Reading a nanobody interface with VapC32, edit by edit

The target is ribonuclease VapC32 from Mycobacterium tuberculosis: MILVDTSVWIEHLRAADARLVELLGDDEAGCHPLVIEELALGSIKQRDVVLDLLANLYQFPVVTHDEVLRLVGRRRLWGRGLGAVDANLLGSVALVGGARLWTRDKRLKAACAESGVALAEEVS

The starting binder is a nanobody (VHH): QLQLVESGGGLVQAGGSMRLSCAASGTISGIAFGWHRQAPGKQRELVAKISGGLIYYDDSVKGRFTISRDNTKNTVYLQMNSLKVEDTAVYYCAAVTLANVNKTYWGQGTQVTVSS

Predicted starting complex, target first:
């Protein structure tokens, strides 16, 4: 299961991403409630349908407020330009066995590498 | 390529019932379905749509028509009850997918004729 973050969805909604199309076809593309919230703040064609379809993908668990704060401290995630959603996604992927994070955000990629959170393969 | 095949149309007496079916090919993760209709001399209009948990009905069919889906068969249904002569139209199945949000897929249509 691949957690697909906001940066990947934004590009896909503008122009279909062949890898994401494959993951959707294989039922391996997952979403996150906070990613849906971020996308909902943007301009989306066929907005209500797209948001509902995203909500019907596999949903990664949302990390609690207190657990996010503990994670930020333990993994030294502060002072690096990460947003609150980014920190939650990092914790959420760690809760799901065999899961990987797919992001285009360089800061989140670096945080994942340092934290031992698996990233989706970027080659192809 | 998503393909849609409608079935179940035909002739029915006013006050009667009919169920339309639309079978979708392929994997249907991230698919929303709709039923549209086009009466003679009129523009095509949305009748009902279903995605995940979102269901919509046009006011002209509320309480009489029910849209549903069976994910195990990749099929969407339109149950039409208390049919009226003005429901006479060609009914089209439509779909939108997360794989390509900018494209609407259409079936070829099935005729529904309601006689008085």
């Amino acid at each position: 299961m691949i957690l697909v973050d906001t940066s990947v969805w934004i590009e896909h909604l503008r122009a279909a991403d062949a890898r994401l199309v494959e993951l959707l076809g294989d039922d391996e593309a997952g979403c996150h409630p906070l990613v849906i919230e971020e996308l909902a703040l943007g301009s989306i064609k066929q907005r209500d349908v797209v948001l509902d379809l995203l909500a019907n993908l596999y949903q990664f668990p949302v990390v609690t407020h207190d657990e996010v704060l503990r994670l930020v401290g333990r993994r030294r995630l502060w002072g690096r330009g990460l947003g609150a959603v980014d920190a939650n996604l990092l914790g959420s992927v760690a809760l799901v066995g065999g899961a990987r994070l797919w992001t285009r955000d360089k800061r989140l990629k670096a945080a994942c590498a340092e934290s031992g959170v698996a990233l989706a393969e970027e080659v192809s | 390529q998503l393909q849609l095949v409608e079935s179940g149309g035909g002739l029915v007496q006013a006050g009667g019932s009919m169920r339309l079916s639309c079978a979708a090919s392929g994997t249907i993760s991230g698919i929303a379905f709709g039923w549209h209709r086009q009466a003679p001399g009129k523009q095509r209009e949305l009748v009902a749509k279903i995605s995940g948990g979102l269901i919509y009905y046009d006011d002209s069919v509320k309480g009489r028509f029910t849209i549903s889906r069976d994910n195990t068969k990749n099929t969407v249904y339109l149950q039409m009850n208390s049919l009226k002569v003005e429901d006479t139209a060609v009914y089209y199945c439509a779909a939108v997918t997360l794989a390509n949000v900018n494209k609407t897929y259409w079936g070829q249509g099935t005729q529904v004729t309601v006689s008085s």

The site is largely helical. One part runs from target His12 to Asp27 and the other from Lys45 to Leu57, each mixing hydrophobic and polar side chains. Numbering is sequential along each chain, so nanobody positions follow no antibody scheme. Nothing here has been tested at the bench: the structures and all effects on binding are a model's predictions. Each mutant is built on and compared with the baseline, meaning the best design so far.

The first mutant is T27N+V96N. Binder Thr27 in CDR1 only grazes target Leu24 and Gly25, while Val96 in CDR3 rests against target Gln46. Predicted affinity decreases, so the starting design remains the baseline. Asn27 just reaches target Gly25, and Asn96 lies against target Val49 instead of Gln46. A polar amide may be a poor partner for that hydrocarbon side chain, though the two edits cannot be separated.

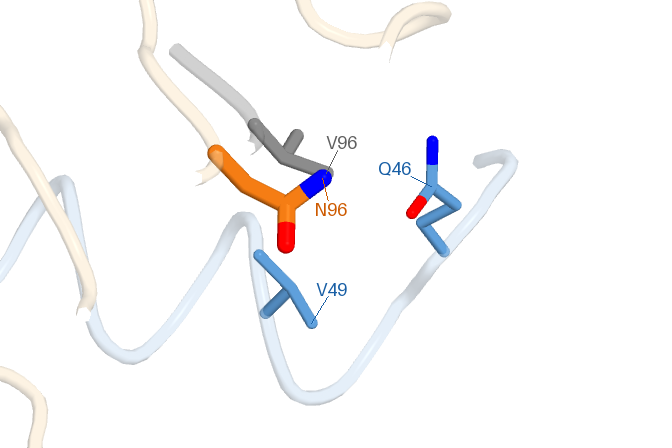
Binder edit V96N beside target Gln46 and Val49, with the old side chain gray, the new one orange and target residues blue. Here and below, any dashes link polar atoms that lie close in one sampled model; some don't hold up in repeat predictions, and the text doesn't count them.

V96I+V101P changes two CDR3 valines. Val96 touches target Gln46, and Val101 sits against target Leu13 and Val50 while its backbone hydrogen bonds to Gln46. Predicted binding is improved, and both edits enter the baseline. Ile96 keeps the Gln46 contact, and Pro101 lies against target His12 and Leu13, giving up Val50 and the hydrogen bond. Binder Leu54 also picks up target Val49. Extra hydrophobic bulk at 96 or a loop stiffened by proline could explain the gain.

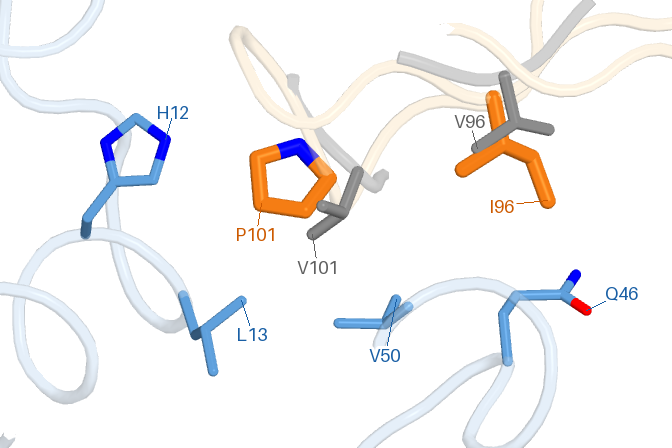
Binder edits V101P and V96I with target His12, Leu13, Gln46 and Val50.

Next comes S29M+L54Y. Binder Ser29 in CDR1 hydrogen bonds to target Asp27, and binder Leu54 in CDR2 nestles against target Asp48, Val49 and Asp52. This mutant ranks worse and is dropped. Met29 touches Asp27 without the hydrogen bond, and Tyr54 retains only Asp52. The missing serine hydroxyl may matter, as may a flat ring fitting the helix less well than leucine.

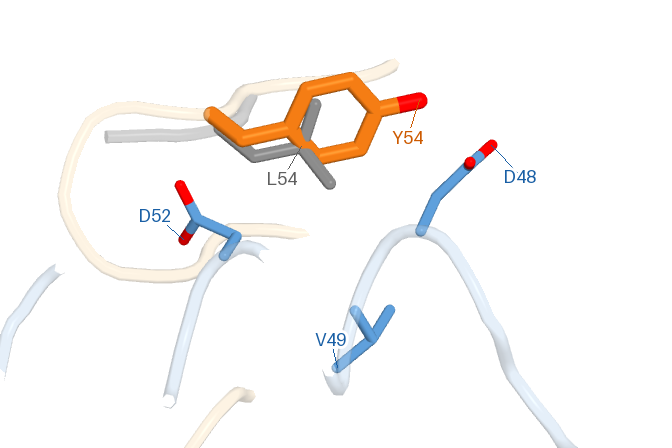
Binder edit L54Y with target Asp48, Val49 and Asp52.

S51N replaces a CDR2 serine that hydrogen bonds to target Asp52. The edit is predicted to weaken binding, so serine stays. Asn51 touches target Asp52 and Leu53 but directs its hydrogen bond to target Asn56. Although contacts appear in the other loops, binder Gly52 loses its backbone bond to target Asp52, and binder Lys49 loses both its salt bridge to target Asp48 and its contact with Val49. The larger side chain seems to unsettle the surrounding CDR2.

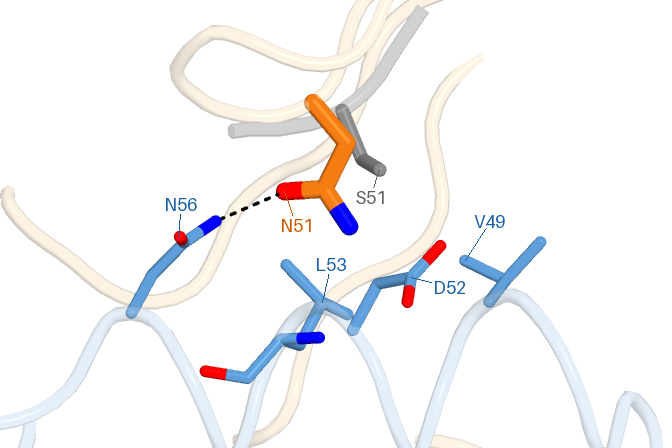
Binder edit S51N with target Val49, Asp52, Leu53 and Asn56.

In S29G+A32V, both edits fall in CDR1, where Ser29 bonds to target Asp27 and Ala32 leans on target Leu53. Predicted affinity decreases sharply, and neither is kept. Gly29 loses the bond and Val32 still meets Leu53, while binder Lys49 and Gly52 lose the same interactions as with S51N. Valine may crowd the interface enough to displace CDR2, but the loss of the serine could contribute too.

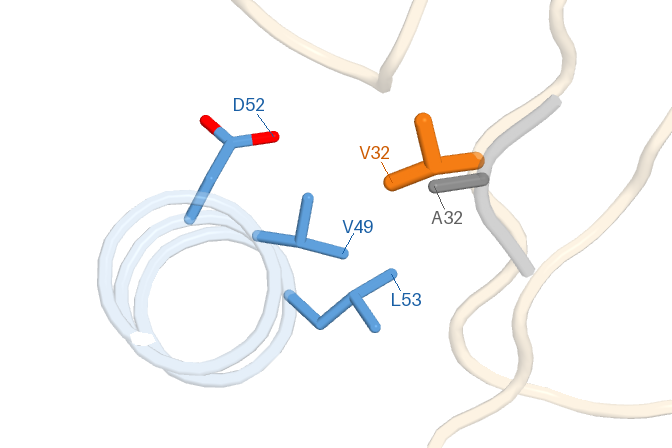
Binder edit A32V with target Val49, Asp52 and Leu53.

A32G+G53R removes the methyl group that touches target Leu53 and adds a side chain to CDR2 Gly53, whose backbone bonds to target Asp52. The pair is predicted to strengthen binding and is carried forward. Gly32 only skims target Val49 and Leu53, and Arg53 keeps the backbone bond with no modelled salt bridge. Binder Ser51 now reaches target Leu53, and binder Leu54 adds a backbone bond to target Asp52. Either edit might help CDR2 settle against the helix.

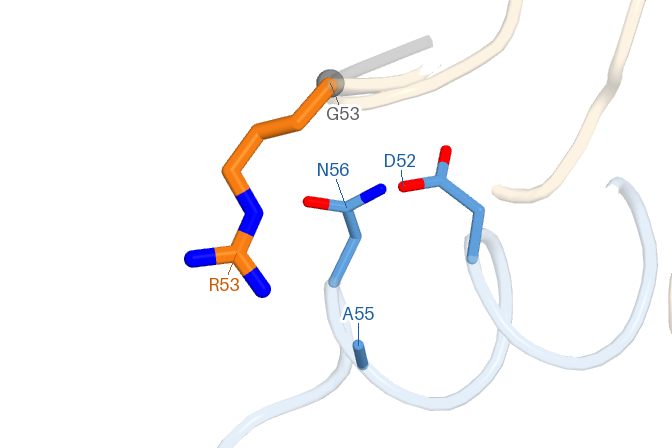
Binder edit G53R with target Asp52, Ala55 and Asn56.

G30N alters a CDR1 glycine in faint contact with target Leu53. Predicted affinity increases, and Asn30 joins the baseline. The asparagine merely brushes target Leu24, Leu53 and Leu57, so the contacts do not really explain the gain. Replacing glycine may make the loop less floppy.

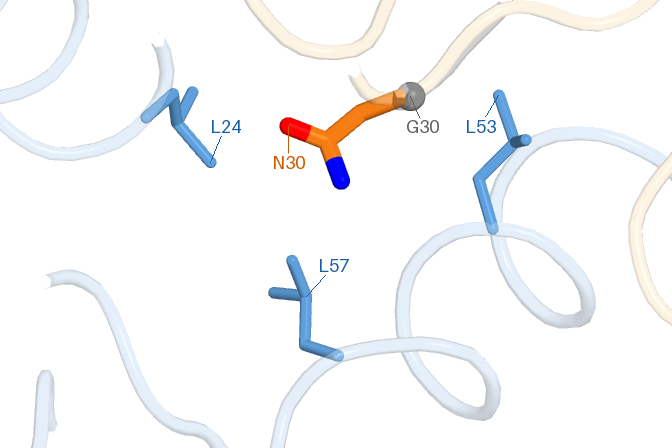
Binder edit G30N with target Leu24, Leu53 and Leu57.

Now take K49R+N102L. Lys49 in CDR2 forms the salt bridge with target Asp48 and touches Val49, while Asn102 in CDR3 hydrogen bonds to the backbone of target Leu13 and Arg14. Predicted binding is reduced, and the baseline stands. Arg49 keeps Val49 but loses the salt bridge despite its positive charge. Leu102 lies against target Arg14 and Lys45, but its side chain cannot hydrogen bond. These polar losses probably outweigh a new backbone bond from binder Pro101 to target Gln46.

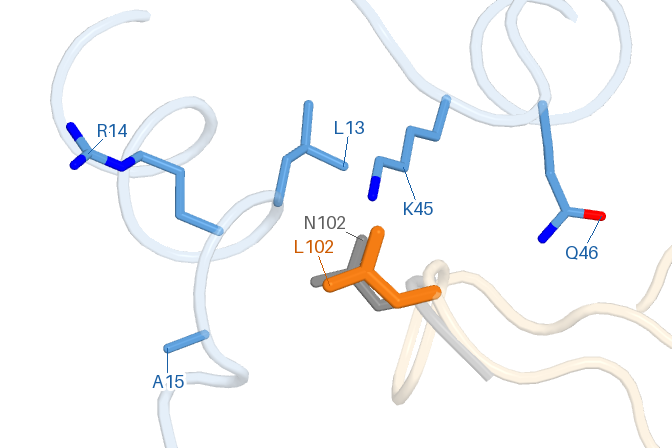
Binder edit N102L with target Leu13, Arg14, Ala15, Lys45 and Gln46.

L54R changes only binder Leu54, which contacts target Asp48, Val49 and Asp52 and bonds to the last through its backbone. The mutant ranks worse and is set aside. Arg54 does form a salt bridge with target Asp52, but the Asp48 and Val49 contacts and the backbone bond disappear. The added charge pair apparently cannot repay the loss of leucine's fit.

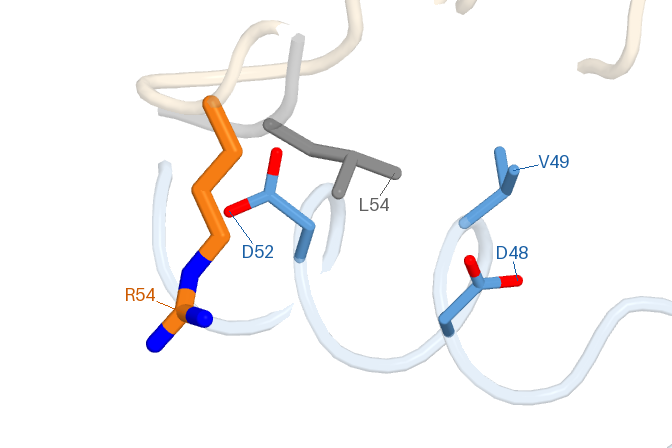
Binder edit L54R with target Asp48, Val49 and Asp52.

G52I puts a branched side chain on a CDR2 glycine whose backbone bonds to target Asp52. Predicted binding is essentially unchanged, so glycine is retained. Ile52 keeps that bond and lies against target Asp52, Leu53 and Asn56, and binder Asn30 gains a hydrogen bond to Asn56. However, binder Ser51 no longer rests on target Leu53, nor binder Leu54 on target Asp52. Gains and losses may cancel.

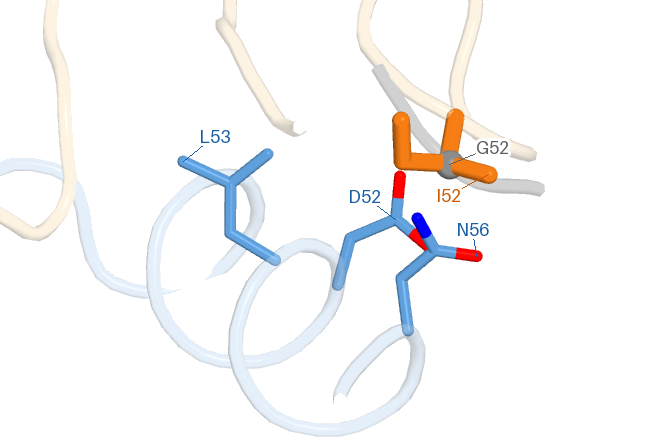
Binder edit G52I with target Asp52, Leu53 and Asn56.

S29G+N30G involves two lightly engaged CDR1 residues. In this baseline Ser29 only grazes target Asp27, and Asn30 brushes target Leu24, Leu53 and Leu57. Predicted affinity decreases, and the edits are discarded. Gly29 faintly touches target Leu24, and Gly30 target Leu53. With so little contact at stake, added flexibility is a plausible cause, consistent with the G30N result.

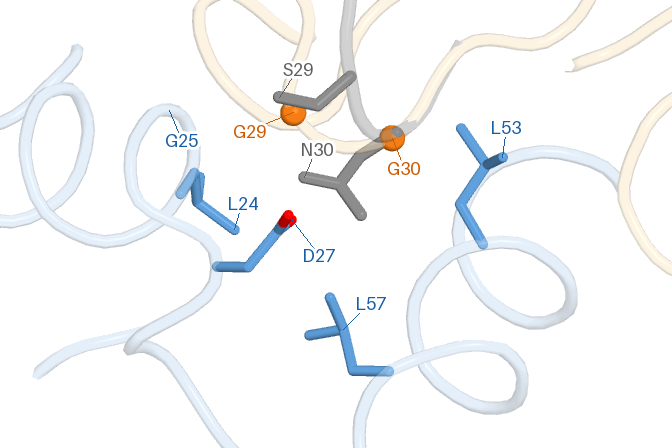
Binder edits N30G and S29G with target Leu24, Gly25, Asp27, Leu53 and Leu57.

N30W+P101V replaces that same asparagine along with the CDR3 proline resting on target His12 and Leu13. The mutant ranks about level with the baseline, which stays. Trp30 covers target Leu24, Asn56 and Leu57 and hydrogen bonds to the Leu24 backbone. Val101 meets target Leu13 and Val50, and binder Asn100 picks up target Ala16. Both edits may be neutral, or a gain from one may hide a loss from the other.

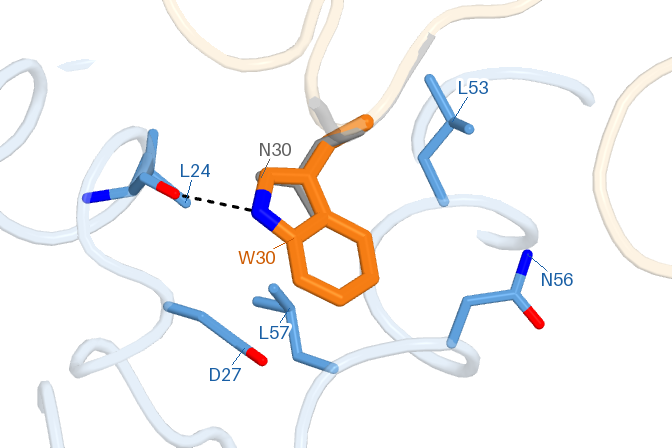
Binder edit N30W with target Leu24, Asp27, Leu53, Asn56 and Leu57.

G52L+T104R returns to binder Gly52, with its backbone bond to target Asp52, and also changes CDR3 Thr104, which scarcely reaches target Gln46. Together they are predicted to weaken binding and are not adopted. Leu52 preserves the bond and touches target Leu53 and Asn56, binder Ser51 shifts its packing from target Leu53 to Asp52, and Arg104 stays marginal. The contacts offer no clear cause, and since isoleucine is tolerated at 52, bulk alone is an unlikely one.

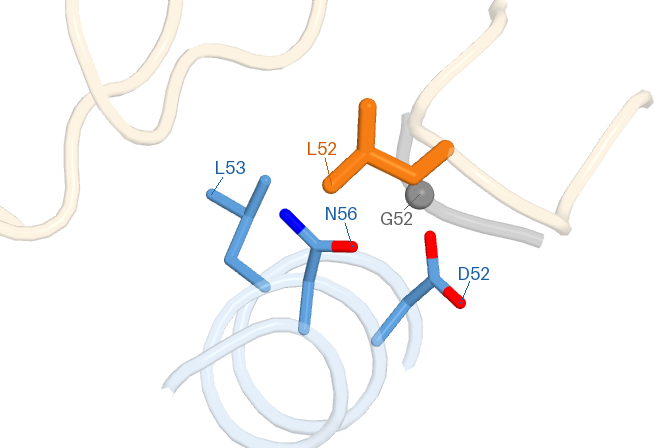
Binder edit G52L with target Asp52, Leu53 and Asn56.

In L54I+N102D, the outgoing leucine spans target Asp48, Val49 and Asp52, and the outgoing asparagine bonds to the backbone of target Leu13 and Arg14. Predicted binding is reduced, leaving the baseline as it is. Ile54 loses Val49 and the backbone bond to Asp52, and Asp102 loses the asparagine's hydrogen bonds. Isoleucine branches closer to the backbone than leucine, and aspartate lacks the amide's hydrogen bond donor, so either difference could be responsible.

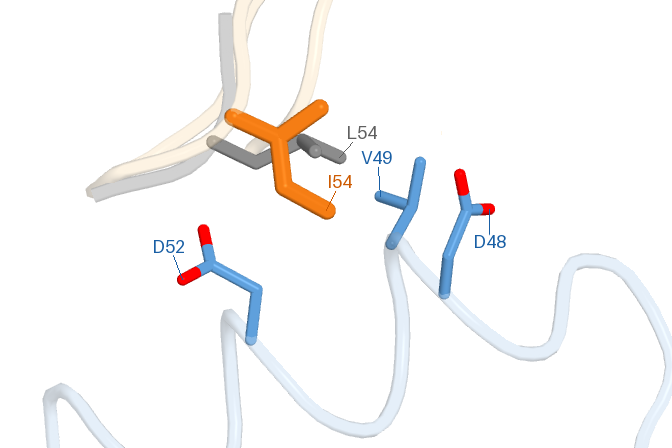
Binder edit L54I with target Asp48, Val49 and Asp52.

G32A+R53N changes binder Gly32, which skims target Val49 and Leu53, and binder Arg53, whose backbone bonds to target Asp52. Predicted affinity holds about steady, and the baseline is kept. Ala32 rests on target Leu53 again, binder Ser51 loses that contact, and Asn53 maintains the backbone bond. This suggests that neither Gly32 nor the arginine's charge is essential, and that the earlier gain might come from having a residue other than glycine at 53.

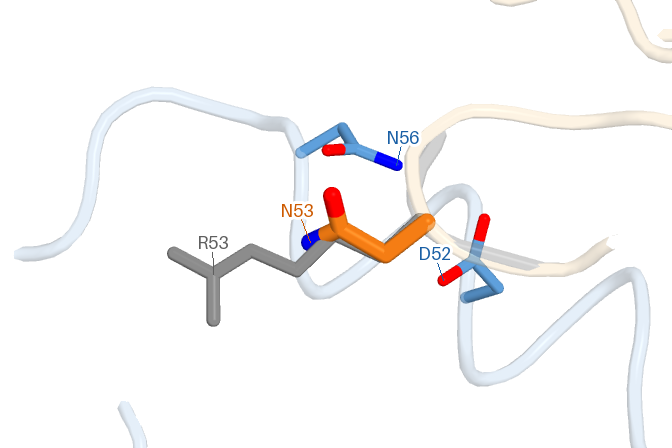
Binder edit R53N with target Asp52 and Asn56.

K49H+I96W swaps the binder lysine that pairs with target Asp48 and touches Val49, plus the binder isoleucine against target Gln46. The mutant ranks far worse and is rejected. His49 keeps Val49 without the salt bridge, Trp96 still meets only Gln46, and binder Leu54 loses target Val49. Histidine, mostly uncharged at neutral pH, probably substitutes poorly for lysine, and tryptophan may be too bulky here.

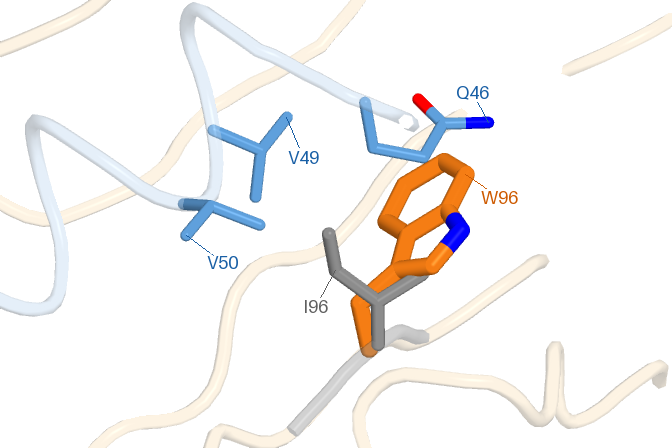
Binder edit I96W with target Gln46, Val49 and Val50.

The best design overall carries G30N+A32G+G53R+V96I+V101P. It ranks far better than the start, and its interface is predicted with confidence.

Its sequence is: QLQLVESGGGLVQAGGSMRLSCAASGTISNIGFGWHRQAPGKQRELVAKISGRLIYYDDSVKGRFTISRDNTKNTVYLQMNSLKVEDTAVYYCAAITLANPNKTYWGQGTQVTVSS

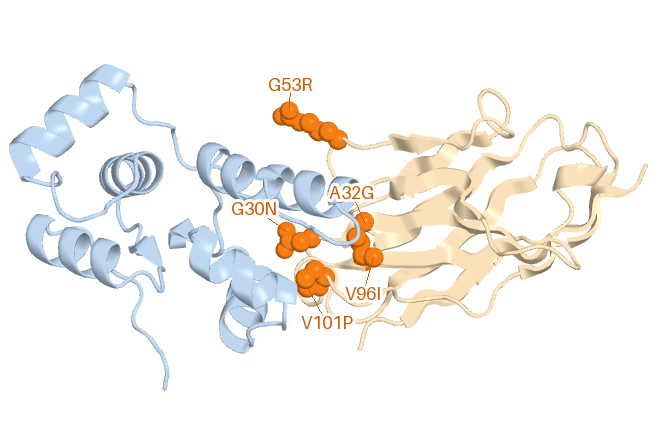
The whole final complex, with the target pale blue, the binder pale orange and side chains that differ from the start as orange spheres.

The predictions favor a binder whose CDR2 fits closely along the target helix from Asp48 to Leu53. That means lysine at binder position 49 to pair with target Asp48, a small serine at 51 to bond with target Asp52, and the backbone of positions 52 to 54 bonding to that same aspartate. Leucine is preferred at binder position 54, where tyrosine, arginine and isoleucine all lose target Val49, though only arginine is tried alone.

In CDR3, the favored design has a medium hydrophobic side chain at 96, proline or perhaps valine at 101, and asparagine at 102 to bond with the target backbone. Binder Leu98 contacts target Leu24, Leu53, Leu54 and Leu57, and binder Ala99 covers target Val21, but neither is varied, so their importance is inferred from the structure. In CDR1, the predictions lean toward glycine or alanine at 32 and a side chain such as asparagine at 30. They argue against a glycine pair at 29 and 30, and against buying new contacts at the cost of the salt bridge to target Asp48 or the hydrogen bonds to target Leu13, Arg14 and Asp52.